# Shaping a minibinder against a CopY family regulator

The starting design was a three-helix minibinder of 65 residues, set against a CopY family transcriptional regulator from unclassified Chloroflexota. All structures and effects on binding described here were computed, and none was measured.

Target: MAEPSIRRLRRLGPDEKFLGPLESAVMDRLWKRGQATVREIVDDLGKTRSLAYTTVMTIMTRLHTKGLLQRDRDGKTYVYRPAFTQAQHRERLSRELVRGLVSEFGDVALAHFAAELEGVDAGHRAALRRIAANEGGRAAR

Starting design: SENEIVKLVIMILELIDKNLPLSKPQARLVRKYIKLLKRALRKGEITDDEGIEIFFEFKKEFESA

The binder's first helix lay along a largely hydrophobic stretch of the target that included Leu93, Leu97, Leu101 and Phe113. Its second helix met the target's N-terminal segment, and its third ran from around the target's Phe18 to Phe105. Each new design was built on the best so far, the incumbent, and compared with it.

## The Phe18 loop and the interface edges

With E53R, predicted affinity increased. The binder's Glu53, on the third helix, had simply rested against the target's Phe18. Arginine kept that contact and added a hydrogen bond to the Phe18 backbone, probably helped by its long reach and hydrogen-bond donors. This design became the incumbent.

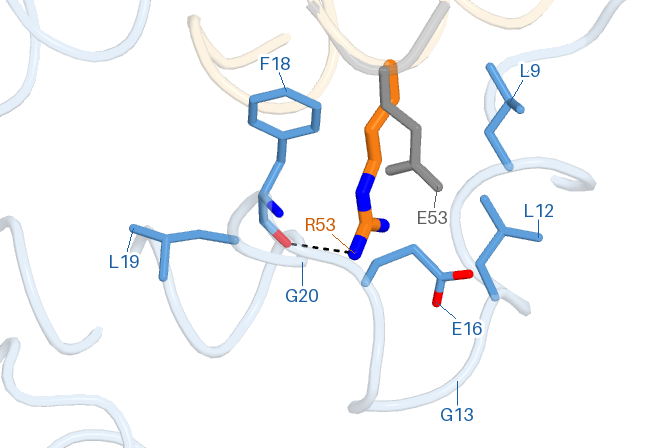
E53R near the target's Gly13, Phe18 and Leu19, with the old side chain gray, the new one orange and target residues blue. These views use one predicted model apiece and draw its polar contacts as dashes; the description keeps to bonds found in a majority of the models.

The design combining L15I, D49N and E57T was expected to be a weaker binder and was set aside. The binder's Asp49 had touched the target's Phe18, Leu19 and Leu93 and hydrogen-bonded to His89 and the Leu19 backbone. Asparagine gave up Phe18, Leu93 and the backbone bond, though it gained a bond to the target's Ser24. The other two positions kept their partners, making D49N a plausible but unproven cause.

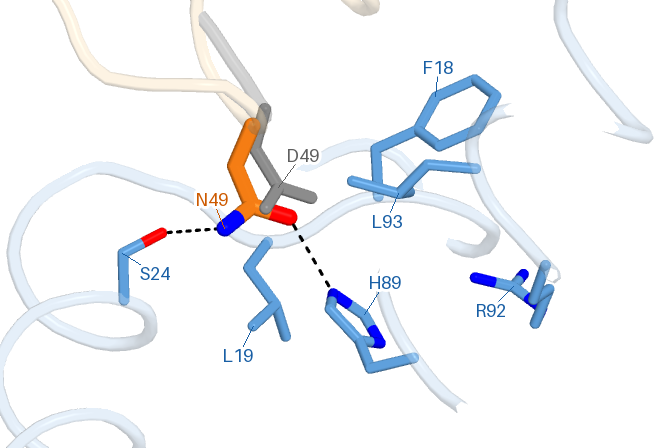
D49N among the target's Phe18, Leu19, Ser24, His89 and Leu93.

M11N with E61D was predicted to stabilize the complex, and both were carried forward. On the first helix, Met11 had leaned on the target's Leu117, whereas asparagine found no lasting partner. Binder position 61 went from grazing the target's Met1 to grazing Arg8. Meanwhile, the binder's Arg53 picked up the target's Leu9, Asp15 and Gly13 backbone, so the benefit may have been indirect.

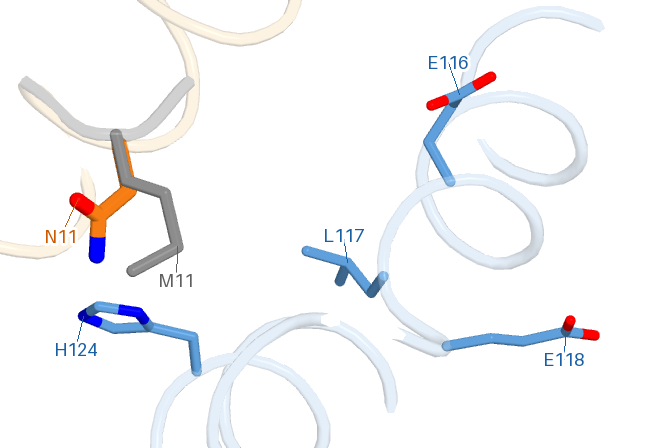
M11N beside the target's Glu116, Leu117 and His124.

Pairing D49N with I54L made predicted affinity decrease sharply, and the incumbent stayed. This time the binder's Asn49 retained all of aspartate's contacts, while position 54 lost the target's Ile6 and kept Leu9. Those differences hardly explained so large a drop. D49N had now featured in two weaker predictions, hinting that the charge mattered, but never on its own.

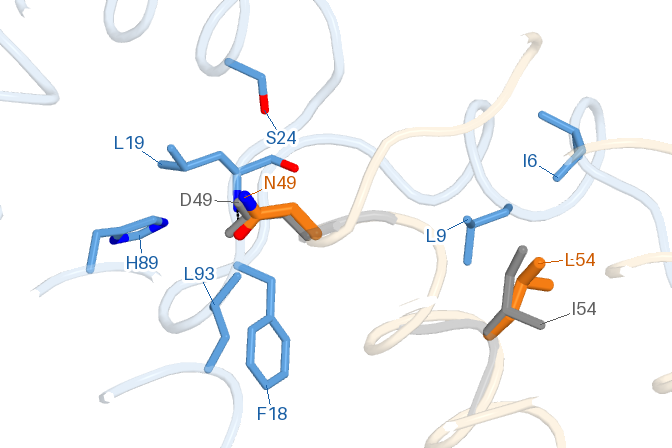
D49N and I54L with the target's Ile6, Leu9, Phe18, Leu19 and His89.

## Around the target's Arg10 and Phe105

E50M left predicted affinity about the same and was not kept. The binder's Glu50 had formed a salt bridge with the target's Arg10 and touched Pro21. Methionine lay against the target's Ile6 and Arg10 instead, suggesting that nonpolar contact could make up for the ion pair.

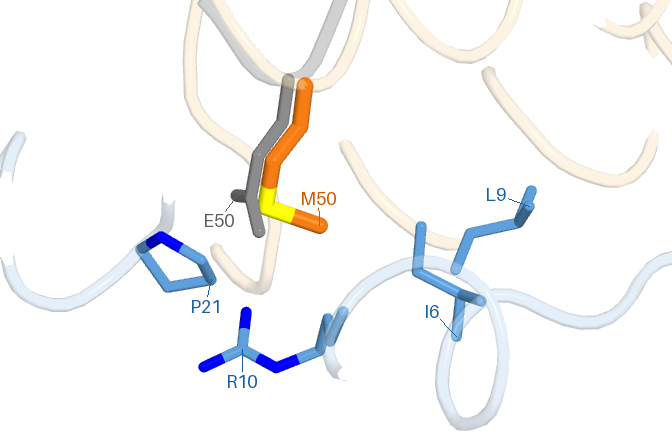
E50M near the target's Ile6, Leu9, Arg10 and Pro21.

After F62L, the binder was predicted to hold about as tightly, so phenylalanine remained. Near the end of the third helix, leucine preserved the contact with the target's Phe105 and added Glu104. An aromatic ring was apparently unnecessary there.

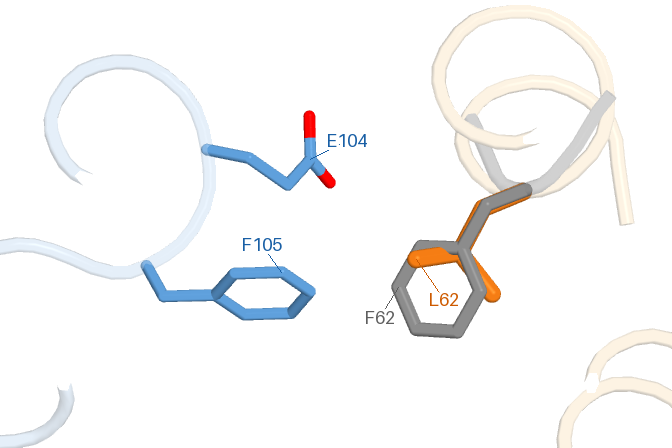
F62L opposite the target's Glu104 and Phe105.

The design carrying L15F and E50N was predicted to bind more weakly and was dropped. At binder position 15, the larger ring kept the target's Phe113 and Glu116 but exchanged Leu117 for His112. The binder's Asn50 lost the salt bridge and only brushed the target's Ile6 and Leu9, offering little of methionine's compensation. Either change could have been responsible.

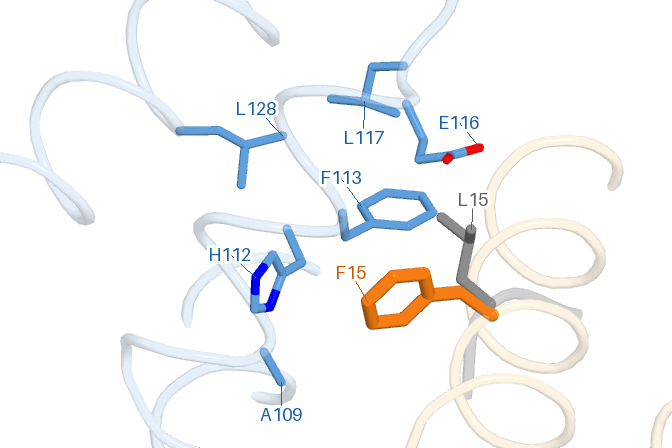
L15F among the target's His112, Phe113, Glu116 and Leu117.

E50R alone was predicted to destabilize the complex, leaving the incumbent in place. Arginine lost glutamate's contacts with the target's Arg10 and Pro21 and made no stable replacements. Since neutral methionine had been tolerated, repulsion from Arg10 or the uncompensated loss of contact seemed the likely cost.

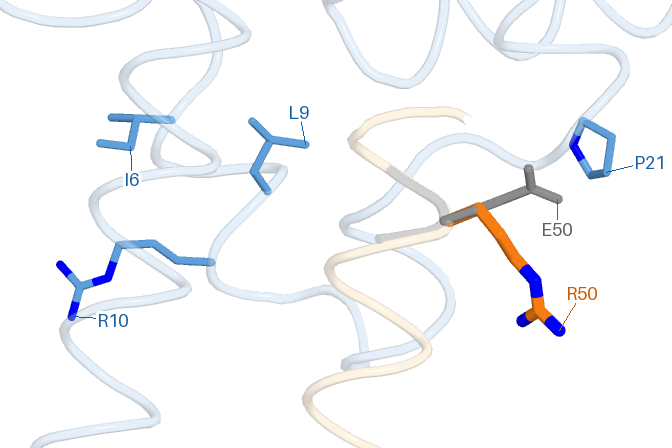
E50R near the target's Leu9, Arg10 and Pro21.

Predicted affinity also decreased with L36F plus E50K, and neither was retained. On the second helix, Leu36 had nestled against the target's Pro4, Ser5 and Ile6, but phenylalanine held none of them. The binder's Lys50 likewise disengaged from the target's Arg10. That echoed the arginine result, although the two losses could not be separated.

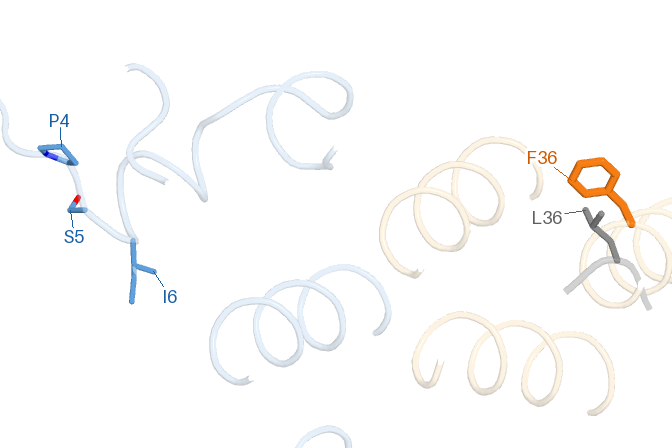
L36F beside the target's Pro4, Ser5 and Ile6.

## Side-chain size along the helices

L8M made little difference to predicted affinity and was not adopted. This first-helix position kept the target's Leu97 while trading Leu128 for His124. One flexible hydrophobic side chain seemed to serve as well as the other.

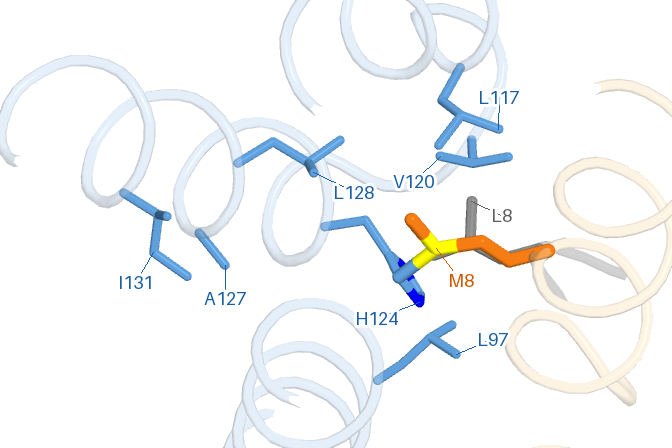
L8M near the target's Leu97, His124 and Leu128.

The I54Y design was expected to be neither a stronger nor a weaker binder, so the incumbent stood. Tyrosine covered the target's Ile6 and Leu9, as isoleucine had, and reached Leu12 too. There was evidently room for a ring, but no clear reward.

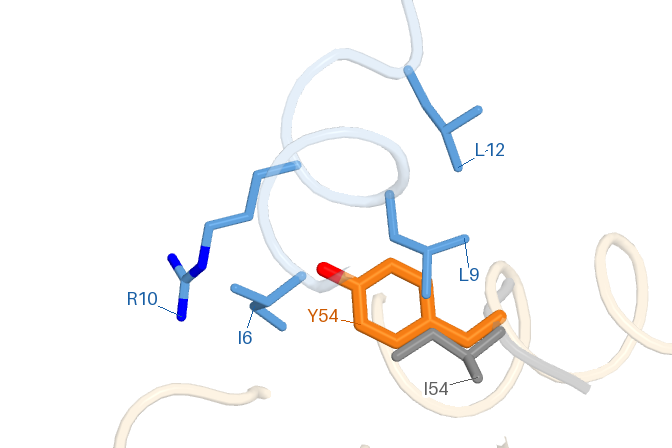
I54Y against the target's Ile6, Leu9 and Leu12.

With N11T, predicted affinity again held steady, and asparagine stayed. The binder's Asn11 had no regular partner, and threonine only skimmed the target's Leu117, consistent with a peripheral position.

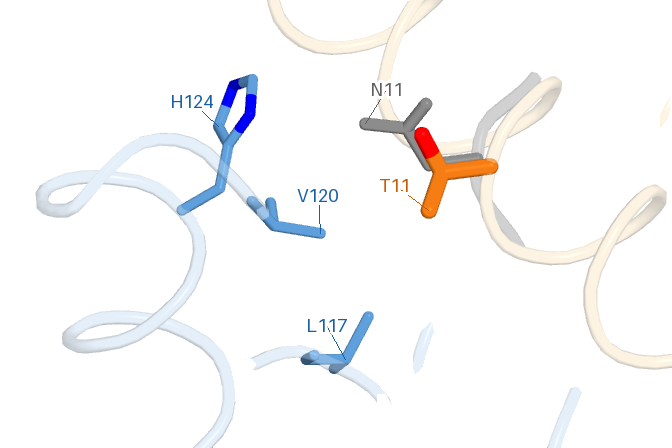
N11T near the target's Leu117, Val120 and His124.

Together, I5V, I54A and K59N were predicted to bind more tightly, giving a new incumbent. The binder's Val5 kept the target's Arg90 and Leu93 but released Ser94, and its Ala54 kept only Leu9. Binder position 59 swapped a hydrogen bond to the target's Ser103 for one to the Gly100 backbone. The binder's Phe58 also regained contact with the target's Phe105. Smaller side chains may have let the helices settle better, though no single change could be credited.

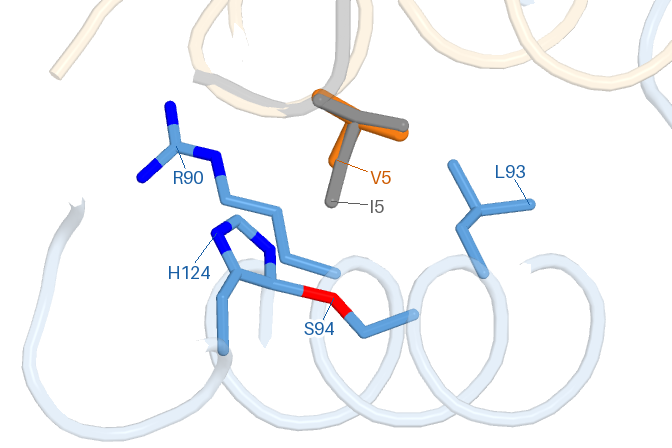
I5V beside the target's Arg90, Leu93 and Ser94.

I12A had no appreciable effect on predicted affinity and was not taken forward. Where the binder's Ile12 had touched the target's Leu97 and Leu101, alanine reached only Leu101, and the binder's Leu8 lost Leu97 as well. The contacts did not explain why this was tolerated.

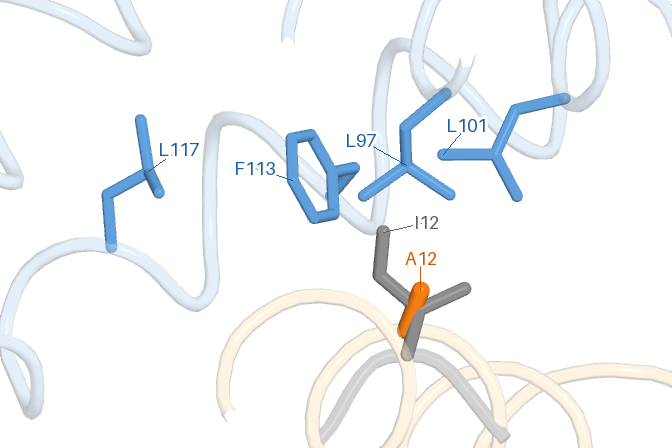
I12A facing the target's Leu97, Leu101 and Phe113.

## The surface around Leu93 and Leu97

I52V was expected to give a stronger binder, and it joined the incumbent. On the third helix, valine retained isoleucine's contacts with the target's Phe18, Leu93 and Leu97 and added Glu96. Removing one carbon perhaps allowed a closer fit while preserving the branched, hydrophobic shape.

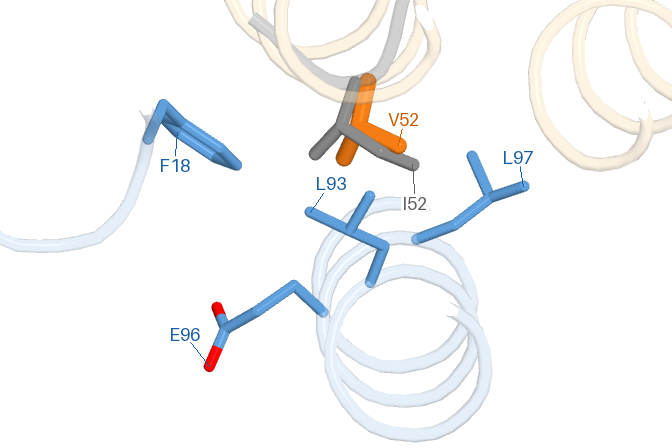
I52V among the target's Phe18, Leu93, Glu96 and Leu97.

The combination of V5I, I12V and L29E was predicted to bind far more weakly and was discarded. The binder's positions 4 and 5 both stopped resting on the target's Arg90, and position 12 lost Leu97 and Leu117. Binder position 29 gave up a faint contact with the target's Met1. Alanine had been tolerated at position 12, so reduced size there was an unconvincing explanation by itself. The new charge at 29 might have disturbed the binder's fold, but the cause remained unresolved.

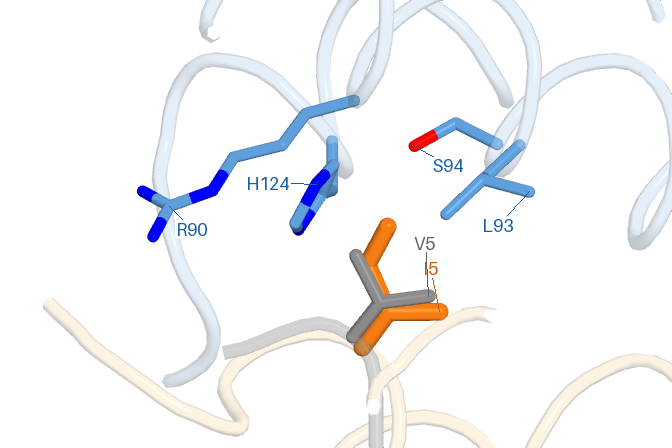
V5I near the target's Arg90, Leu93 and Ser94.

V52W was predicted to destabilize the complex severely, and valine remained. Tryptophan touched all of valine's partners plus the target's Lys17, yet the binder's Asp49 lost the target's Leu93, Glu50 lost Leu9 and Glu4 lost Arg90. The bulky ring probably pushed its neighbours away, matching the preference for valine over isoleucine.

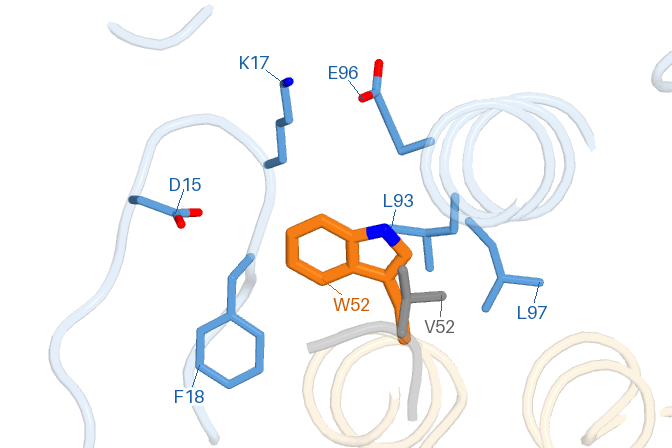
V52W among the target's Lys17, Phe18, Leu93, Glu96 and Leu97.

## The complex as a whole

The best design carried I5V, M11N, I52V, E53R, I54A, K59N and E61D. Its predicted affinity was far greater than that of the start, and its interface was modelled with confidence.

Final design: SENEVVKLVINILELIDKNLPLSKPQARLVRKYIKLLKRALRKGEITDDEGVRAFFEFNKDFESA

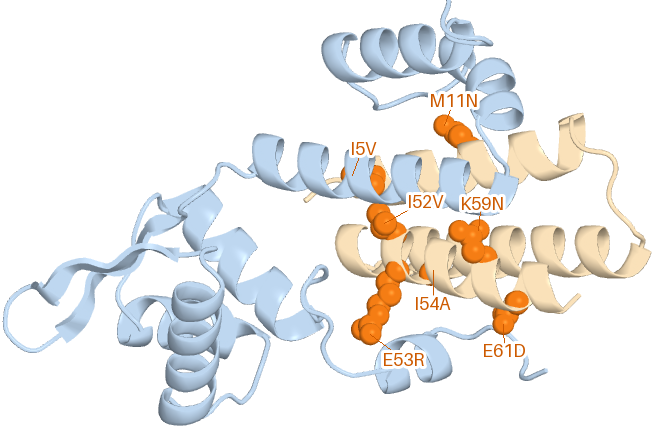
The final complex, with the target pale blue, the binder pale orange and side chains that differ from the start as orange spheres.

The predictions favored a hydrophobic face along the target's Leu93, Leu97, Leu101, Phe105 and Phe113, supplied by binder positions including 5, 8, 12, 15, 16, 55 and 58. Several of these, such as Phe55, were never varied. The clearest preferences were for small, branched valine at binder position 52, between the target's Phe18 and Leu97, and for arginine at 53, reaching the backbone and Asp15 of the target's loop. Binder position 50 suited glutamate or methionine opposite the target's Arg10.

Less certainly, the predictions favored keeping the binder's Asp49 by the target's His89 and its Leu36 by Ile6, while binder positions 8, 11, 12, 54 and 62 allowed some variation. The predictions argued against a bulky ring at 52, a positive charge at 50, and the assumption that touching more of this target always raises predicted affinity.